Biochemist: The target is a glyoxalase/bleomycin resistance/dioxygenase family protein from Pseudomonadota.

Target sequence: MKRFHLSIAVTDLQRSVNFYTTLFAAAPDVLKQDYAKWMLDDPRINFSLNKSERSNGVSHVGLQMDNMQELAAIQERLLLAGQVTVEQPDVECCYSRSSKTWVRDPDNVAWEAFVTHGDTTHYGTDFVLEESSAHSTESSGSHGCCKSEADASGPTRCCV

Starting minibinder: SSSDDDEWEEMQEFRKALRGISDAIEKAAKSDDNDSDYEDFAEEFQKALDKAAKLFDKLFSDDS

Co-folded model of the target and the binder:
Amino acid sequence: MKRFHLSIAVTDLQRSVNFYTTLFAAAPDVLKQDYAKWMLDDPRINFSLNKSERSNGVSHVGLQMDNMQELAAIQERLLLAGQVTVEQPDVECCYSRSSKTWVRDPDNVAWEAFVTHGDTTHYGTDFVLEESSAHSTESSGSHGCCKSEADASGPTRCCV
Amino acid sequence: SSSDDDEWEEMQEFRKALRGISDAIEKAAKSDDNDSDYEDFAEEFQKALDKAAKLFDKLFSDDS
Repeated sequence: MKRFHLSIAVTDLQRSVNFYTTLFAAAPDVLKQDYAKWMLDDPRINFSLNKSERSNGVSHVGLQMDNMQELAAIQERLLLAGQVTVEQPDVECCYSRSSKTWVRDPDNVAWEAFVTHGDTTHYGTDFVLEESSAHSTESSGSHGCCKSEADASGPTRCCV
Repeated sequence: SSSDDDEWEEMQEFRKALRGISDAIEKAAKSDDNDSDYEDFAEEFQKALDKAAKLFDKLFSDDS
């Protein structure tokens, strides 16, 4: 069953964490210097905060899935519909290890379809989906940001 | 088609809820001196969040 994921960009993480801890009557399930996450049961939401220096508001929305078969099905539907996607198989982002597909909807809202594999101690690489001339250079470039010897084990990790 | 129109309306309501959440968060980040304002914001935010989650389930709840 898919879970609604809502990621919020905030400029003052500590203040926002205090507010949402009060609002949800629960401490975050993950709390770091630049990130916080609540896995809420009512409403059923994967709710996260990411520290940003520029803005406050919704950063992206997502479909948290149970397995890779569901992720593959969405990837295939998006591809057949001619949508430009960015794939991040088995990456570390937001103190979590996950496989992700990114797409922008017609109103430029960033959508993340993902399966969570586990938690990590590193924030990992935060990826912002580009929309225009990018045509998602990663769709052609294949390896993203960095060269790596990790070809056999999966996607190339982004060093910066 | 009626079903296409219903999904369109639900998607637009979902996007309105997201926009409202974003606006409310931005306002809260700028103003923080009044506990009464926080209580009103908290209630409105919780309602918007619950609405967005329900709309999400209607739009994407495709269990087989």

Structural biologist: All structures and binding effects here are computed, and none is measured.

Biochemist: The first step puts glutamine in place of the binder's Ala52, which packs on target Phe4, and alanine in place of Asp63, which grazes target Met1. Any binding benefit?

Structural biologist: None. The pair is a predicted liability, with no reliable binding pose, so the starting design remains the parent. A polar amide may suit the aromatic Phe4 poorly, though I can't separate the substitutions.

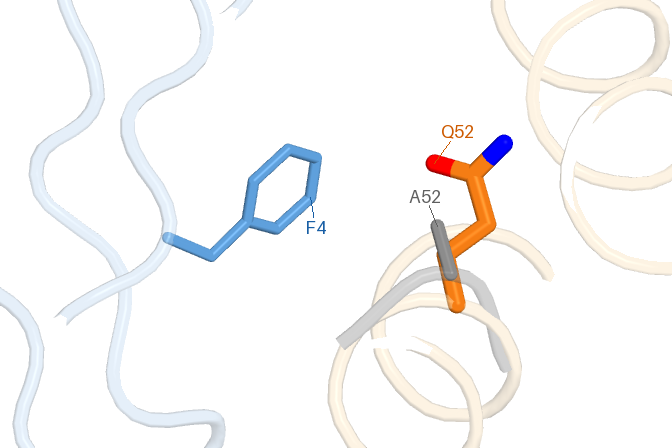
Glutamine in place of Ala52, overlaid on the parent's pose near target Phe4, with the old side chain gray, the new one orange and target residues blue. Dashes in these pictures mark polar contacts in a single prediction; a bond that most other predictions lack is treated as absent in the text.

Biochemist: Next, glycine in place of Ala29, aspartate in place of Phe45 and valine in place of Leu49. Ala29 touches target Asn56, Phe45 meets target Tyr20, Leu23 and Phe47, and Leu49 meets target Phe24, Pro43 and Ile45. Keep, cut or indifferent?

Structural biologist: Cut. Predicted binding worsens and the pose becomes uncertain. Burying a charge in that hydrophobic patch is probably costly, but valine also offers less surface and glycine can loosen a helix.

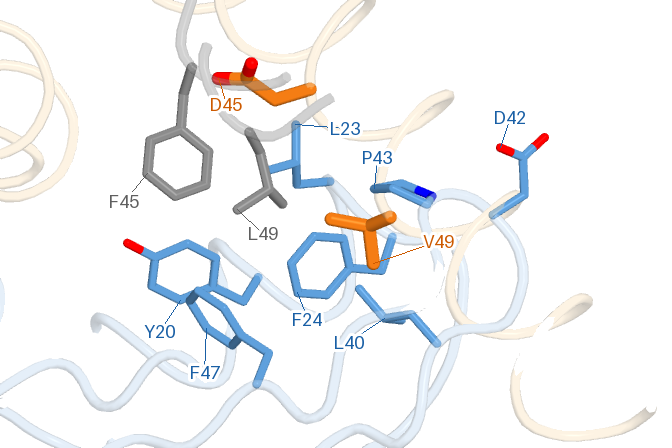
Valine in place of Leu49 and aspartate in place of Phe45, overlaid on the parent's pose near target Tyr20, Leu23, Phe24 and Phe47.

Biochemist: Take arginine in place of Ala29, lysine in place of Ala42 and leucine in place of Phe60. The originals touch, respectively, target Asn56, Leu23 faintly, and Leu63 with Trp111. Bad news for binding?

Structural biologist: Yes, predicted binding suffers, with no trustworthy pose. Long charged side chains may not fit where the alanines sit, or leucine may cover less than the ring does.

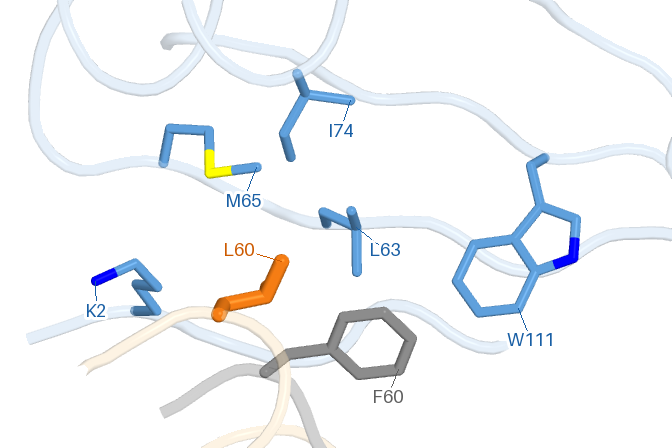
Leucine in place of Phe60, near target Leu63 and Trp111.

Biochemist: Now arginine in place of Asp50, which lies near target Asp42, and asparagine in place of Ser61, which has no steady contact. Does this outperform the parent?

Structural biologist: Yes, in the predictions, and it becomes the parent. Arg50 forms a salt bridge with target Asp42 and packs on Pro43, plausibly turning repulsion into attraction. Asn61 rests against target Met1 and Lys2 and hydrogen-bonds to the Lys2 backbone. Either could help, even as binder Ser22 loses its bond to the target Val58 backbone.

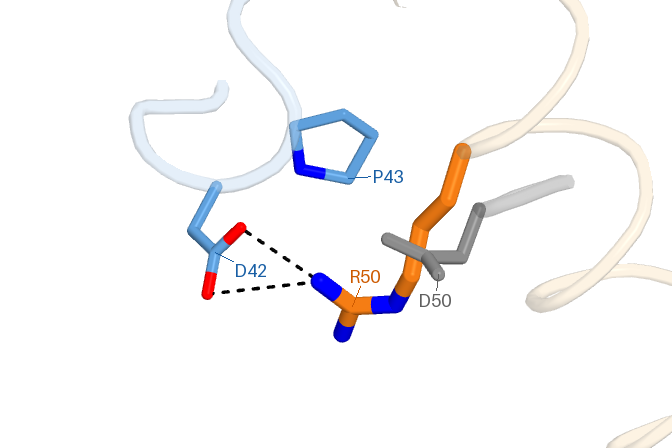
Arginine in place of Asp50, near target Asp42 and Pro43.

Biochemist: Then aspartate in place of Gln46, which packs on target Leu23 and bonds to its backbone, and leucine in place of Asn61, the partner of target Met1 and Lys2. Worse or better?

Structural biologist: Worse, as modelled. Asp46 hardly reaches Leu23, and Leu61 keeps the packing without the hydrogen bond. Neither side chain can donate one as an amide does, which may explain the drop.

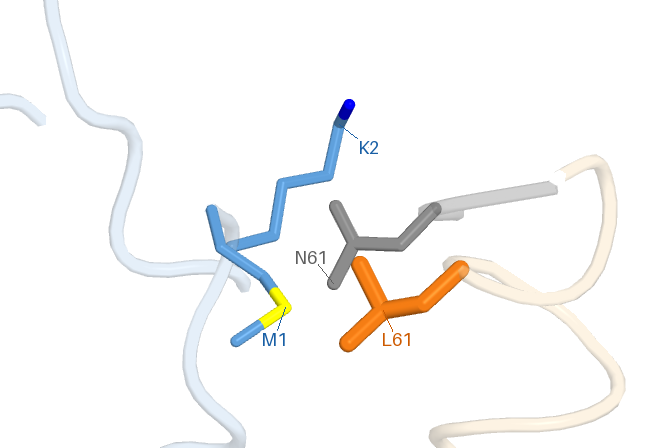
Leucine in place of Asn61, near target Met1 and Lys2.

Biochemist: Threonine in place of Ser22, which lies against target Val58, and proline in place of Asp33, a loop residue with no lasting contact. Gain, loss or no change?

Structural biologist: Essentially no predicted change, so the parent stays. Thr22 only brushes Val58 and Pro33 makes no steady contact. Serine's packing there seems to matter little.

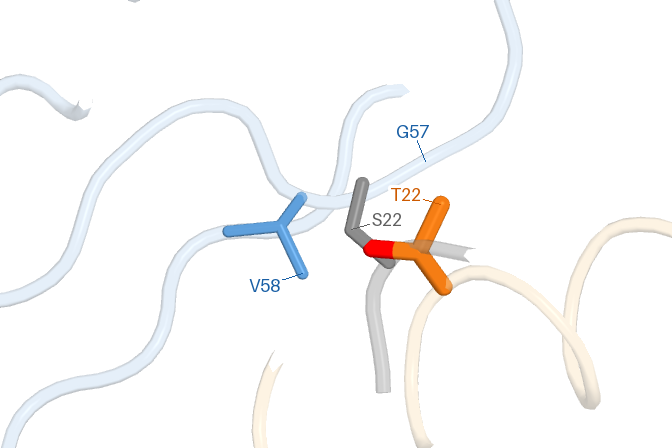
Threonine in place of Ser22, near target Gly57 and Val58.

Biochemist: Any benefit from valine in place of Leu18, which packs on target Val61, and isoleucine in place of Asn61, which bonds to target Lys2?

Structural biologist: None; predicted binding falls. Val18 still meets target Val61, but Ile61 only packs on Lys2, losing the bond and the Met1 contact. I suspect the missing amide again, although the shorter valine may contribute.

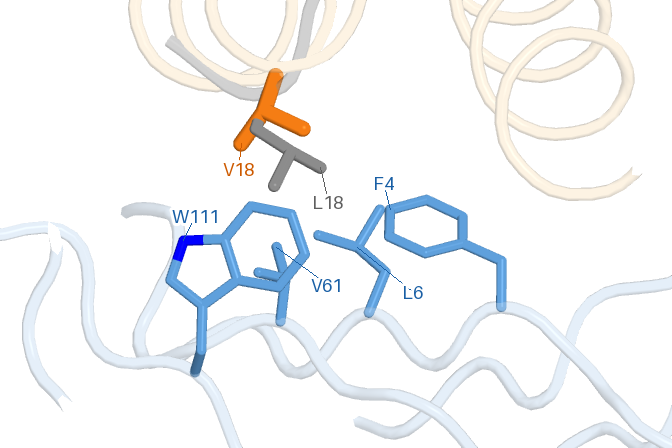
Valine in place of Leu18, near target Phe4, Val61 and Trp111.

Biochemist: Give me a call on glutamate in place of Ala28 and threonine in place of Ser31. Neither original touches the target steadily.

Structural biologist: Indifferent. Computed binding is about flat, and the parent stays. The new residues make no steady contact either, which probably explains it. Binder Tyr38 slips off target Phe19 at no evident cost.

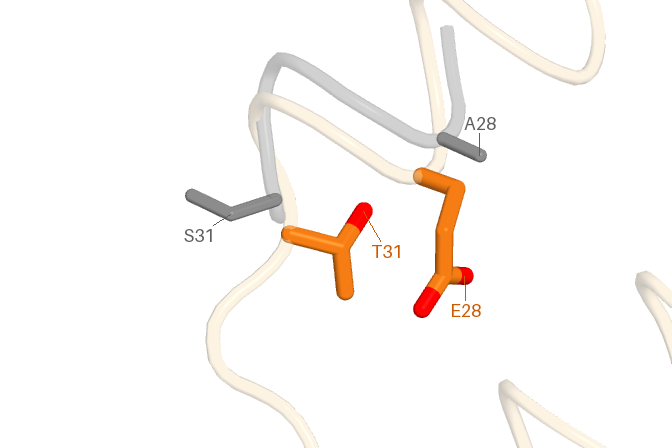
Threonine in place of Ser31 and glutamate in place of Ala28, with no target residue close enough to draw.

Biochemist: What about glutamine in place of Glu7, which has no steady partner, and tyrosine in place of Arg19, which forms a salt bridge with target Asp107? Is that bad news?

Structural biologist: No, the prediction is neutral, and neither is adopted. Gln7 finds no partner and Tyr19 just skims Asp107. That bridge looks dispensable, perhaps because water competes for it.

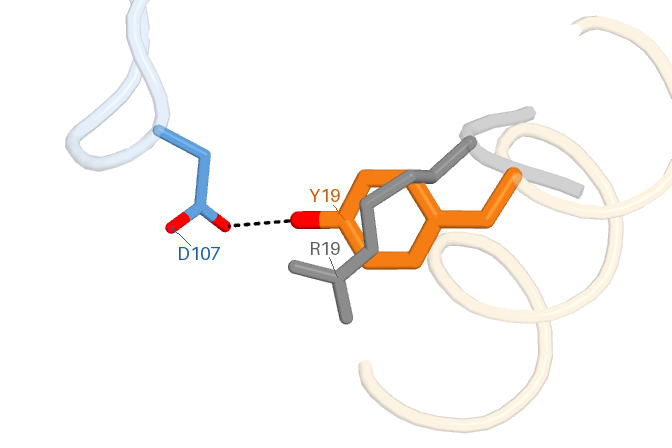
Tyrosine in place of Arg19, near target Asp107.

Biochemist: Now phenylalanine in place of Ile25, and tyrosine in place of both Ala29 and Phe60. Ile25 packs on target Ile8, Asn56 and Gly57, and Ala29 on Asn56. Phe60 packs on target Leu63 and Trp111, with a backbone bond to Lys2. Does this outperform the parent?

Structural biologist: No, it is predicted to underperform badly, with no dependable pose. Rings at 25 and 29 may crowd the target, and a hydroxyl at 60 may suit its nonpolar neighbors poorly.

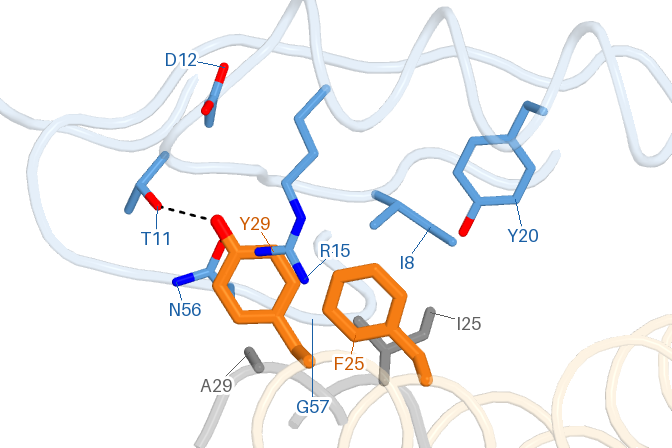
Phenylalanine in place of Ile25 and tyrosine in place of Ala29, near target Ile8, Arg15, Asn56 and Gly57.

Biochemist: Is binding worse or better with leucine in place of Ala17, which has no steady contact, and methionine in place of Gln46, which packs on and bonds to target Leu23?

Structural biologist: Better in the predictions, and both carry forward. Met46 gives up the bond but packs on target Leu23 and Phe24, and binder Ser22 regains its bond to Val58. Leu17 has no steady contact, so methionine is the likelier contributor. Given the aspartate result, nonpolar reach may matter more at 46 than hydrogen bonding.

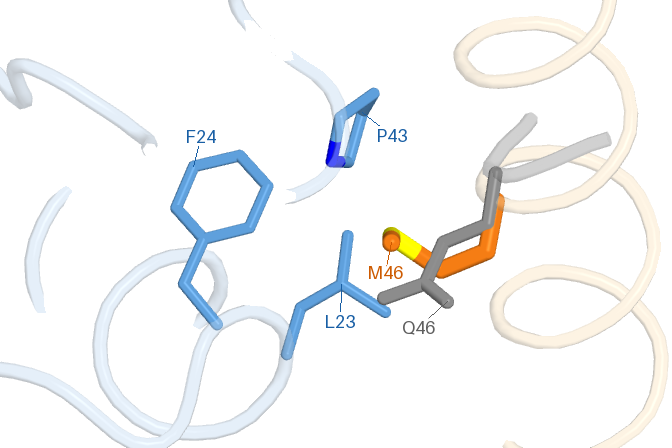
Methionine in place of Gln46, near target Leu23, Phe24 and Pro43.

Biochemist: Next come alanine in place of Leu18, isoleucine in place of Leu49, methionine in place of Arg50 and glutamate in place of Asp57. On the target, Leu18 meets Val61, Leu49 meets Phe24, Ile45 and Phe47, Arg50 pairs with Asp42, and Asp57 grazes Met1 and Lys2. Gain, loss or no change?

Structural biologist: A predicted loss. Ala18 scarcely touches the target, Ile49 trades Phe24 for Leu6, and Met50 keeps Pro43 but loses the salt bridge. Glu57 gains a bridge to target Arg44, apparently too little to offset the rest.

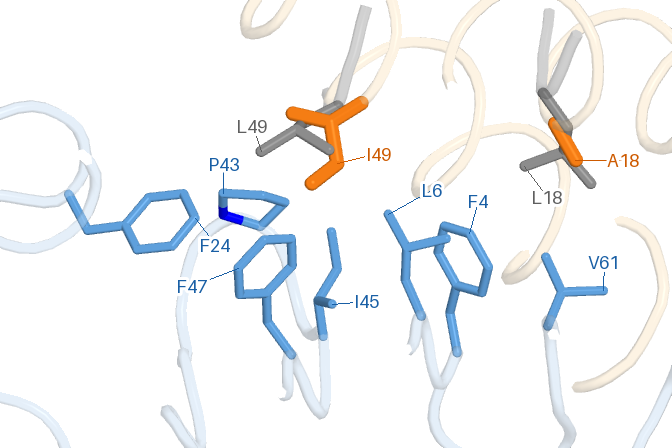
Isoleucine in place of Leu49 and alanine in place of Leu18, near target Leu6, Phe24, Ile45 and Val61.

Biochemist: Consider arginine in place of Glu26, methionine in place of Ala42, tyrosine in place of Phe45 and glutamate in place of Asp57. Phe45 packs on target Tyr20 and Leu23. The others, in order, only brush target Asn56, Leu23, and Met1 with Lys2. Any benefit?

Structural biologist: Yes, a predicted benefit, making this the parent. Met42 spreads over target Phe19, Thr22 and Leu23. Tyr45 adds Phe19 and a hydrogen bond to Tyr20, Glu57 bridges to target Arg44, and Arg26 remains marginal. Fuller coverage of the target helix and the new charge pair are both plausible causes.

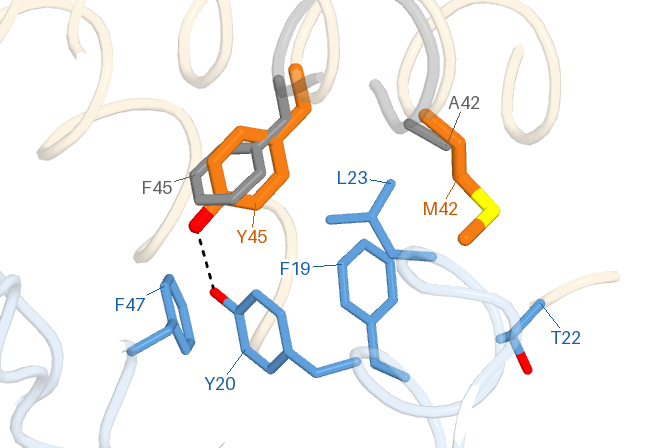
Tyrosine in place of Phe45 and methionine in place of Ala42, near target Phe19, Tyr20, Thr22 and Leu23.

Biochemist: Your call on phenylalanine in place of both Leu49 and Leu59, glutamate in place of Phe60 and aspartate in place of Asn61? Leu49 packs on target Phe24 and Ile45, and Leu59 has no steady contact. Phe60 covers target Leu63 and Trp111, and both it and Asn61 bond to target Lys2.

Structural biologist: Cut. Predicted binding worsens sharply, and no credible pose emerges. Glutamate would put a charge on a hydrophobic surface, aspartate lacks the amide donor, and a ring may overfill the site at 49. Any could be responsible.

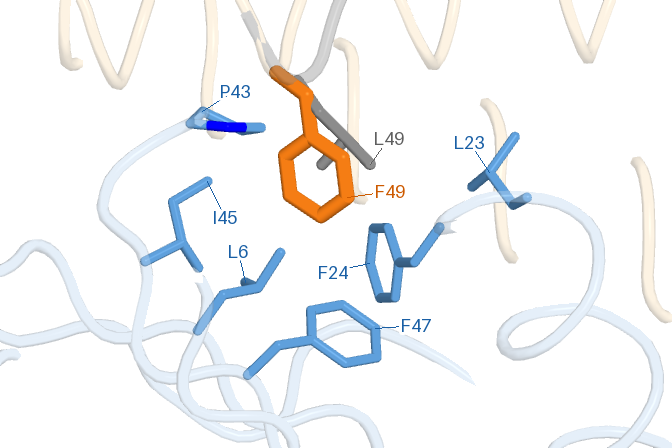
Phenylalanine in place of Leu49, near target Phe24, Ile45 and Phe47.

Biochemist: Leucine in place of Ile25, which touches target Ile8, Asn56, Gly57 and Val58, and valine in place of Asn61, which bonds to target Lys2. Is that bad news?

Structural biologist: Yes, modelled binding suffers greatly. Leu25 keeps only Ile8 and Gly57, and Val61 packs without the bond. The backbone at binder Ala29 and Ser31 also loses its bonds to target Arg15. Leucine's different branching may shift that end of the helix, compounding the loss at 61.

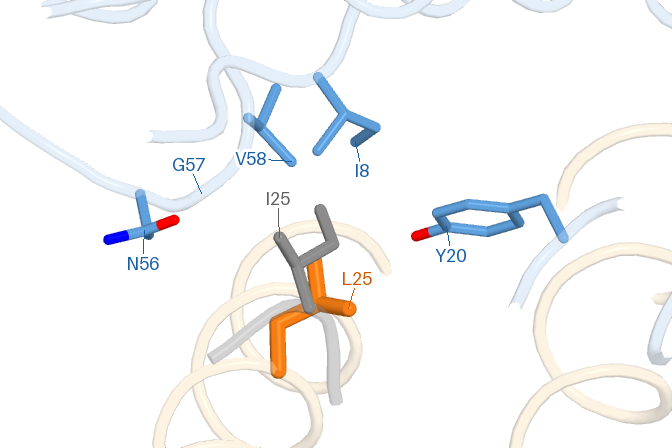
Leucine in place of Ile25, near target Ile8, Asn56, Gly57 and Val58.

Biochemist: Now histidine in place of binder Arg15, valine in place of Ile25 and glutamine in place of Ser64. That arginine pairs with target Asp107, Ile25 sits on target Ile8 and the Asn56 to Val58 loop, and Ser64 has no steady contact. Does this outperform the parent?

Structural biologist: Yes, it is predicted to, and all are kept. His15 packs against and hydrogen-bonds to target Asp105 and Asp107. Val25 retains Ile8, Asn56 and Gly57, while Gln64 grazes Lys2. Binder Ser22 and Arg26 gain bonds to the target backbone at Val58 and Asn56. Perhaps the smaller valine lets the helix settle closer, though histidine could matter as much.

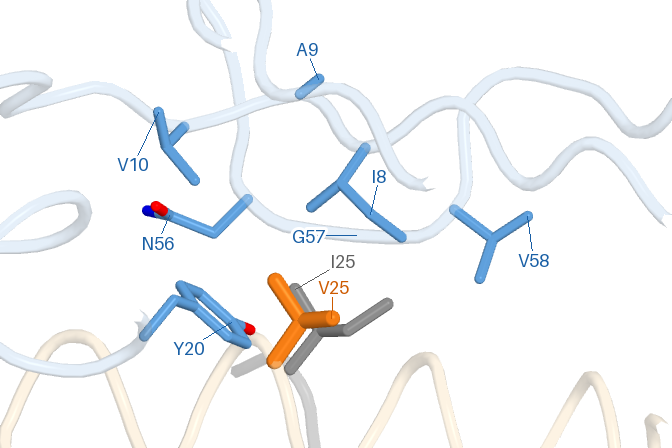
Valine in place of Ile25, near target Ile8, Asn56, Gly57 and Val58.

Biochemist: Isoleucine in place of both Ala52 and Phe56. Both pack on target Phe4, and Phe56 also on Lys2, Arg3 and Leu63. Worse or better?

Structural biologist: Neither; predicted binding is about unchanged, and the parent stays. Both isoleucines meet Phe4, and Ile56 reaches Trp111. Binder Phe14 and Leu18 gain packing while Ser22 loses Val58. Growth at 52 may offset shrinkage at 56, so the earlier trouble with glutamine need not reflect size.

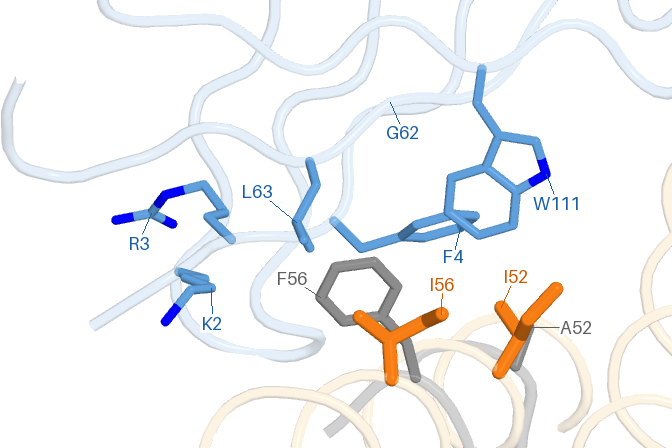
Isoleucine in place of both Phe56 and Ala52, near target Phe4, Leu63 and Trp111.

Biochemist: Proline in place of Asp33, still without a steady contact, and phenylalanine in place of Tyr45, which packs on target Phe19, Tyr20 and Leu23 and bonds to Tyr20. Gain, loss or no change?

Structural biologist: No real change is predicted, so neither is kept. Pro33 stays clear of the target, and Phe45 preserves the packing without the bond. The ring seems to do the work, so the hydroxyl probably doesn't explain the earlier gain.

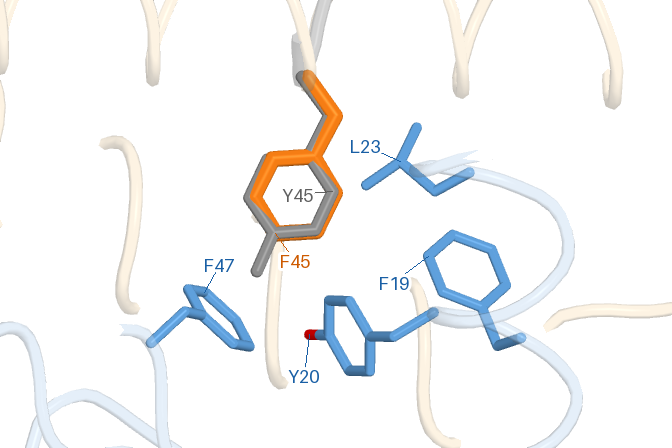
Phenylalanine in place of Tyr45, near target Phe19, Tyr20 and Leu23.

Biochemist: Which design is best overall?

Structural biologist: The parent formed by adding His15, Val25 and Gln64. It also carries Leu17, Arg26, Met42, Tyr45, Met46, Arg50, Glu57 and Asn61. Its predicted binding is far better than the starting design's, with a confidently modelled interface.

Its sequence: SSSDDDEWEEMQEFHKLLRGISDAVRKAAKSDDNDSDYEDFMEEYMKALRKAAKLFEKLFNDDQ

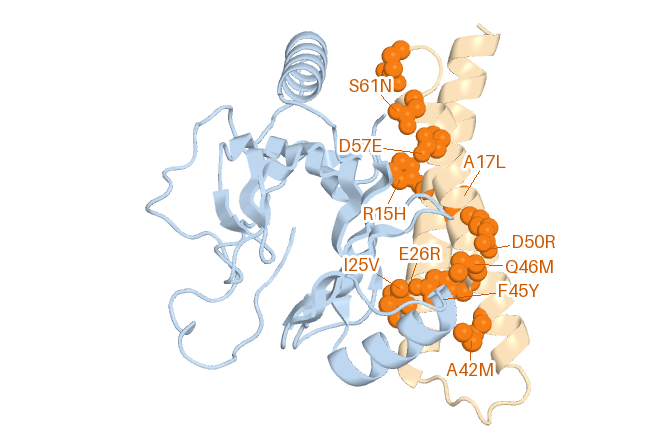
The final complex, with the target pale blue, the binder pale orange and side chains that differ from the start as orange spheres.

Biochemist: So what does this target want?

Structural biologist: The predictions favor a hydrophobic center with matched polar edges, though most substitutions come in groups, so individual preferences are inferences. On the binder's second helix, they favor methionines at 42 and 46, an aromatic ring at 45 and leucine at 49, covering target Phe19, Tyr20, Leu23, Phe24 and Ile45. Nonpolar residues at 52 and 56 meet target Phe4, and Phe60 covers Leu63 and Trp111. On the first helix, Phe14 and Leu18 meet target Phe4, Trp111 and Val61, and a compact beta-branched residue at 25 fits against Ile8.

At the edges, they favor binder Arg50 opposite Asp42, Glu57 opposite Arg44, His15 beside Asp105 and Asp107, and Asn61 bonding to the Lys2 backbone. They argue against acids at binder positions 45, 46, 50 and 60, leucine or a ring at 25, shortening Leu18, and replacing Ala29, Leu49, Phe60 or Asn61.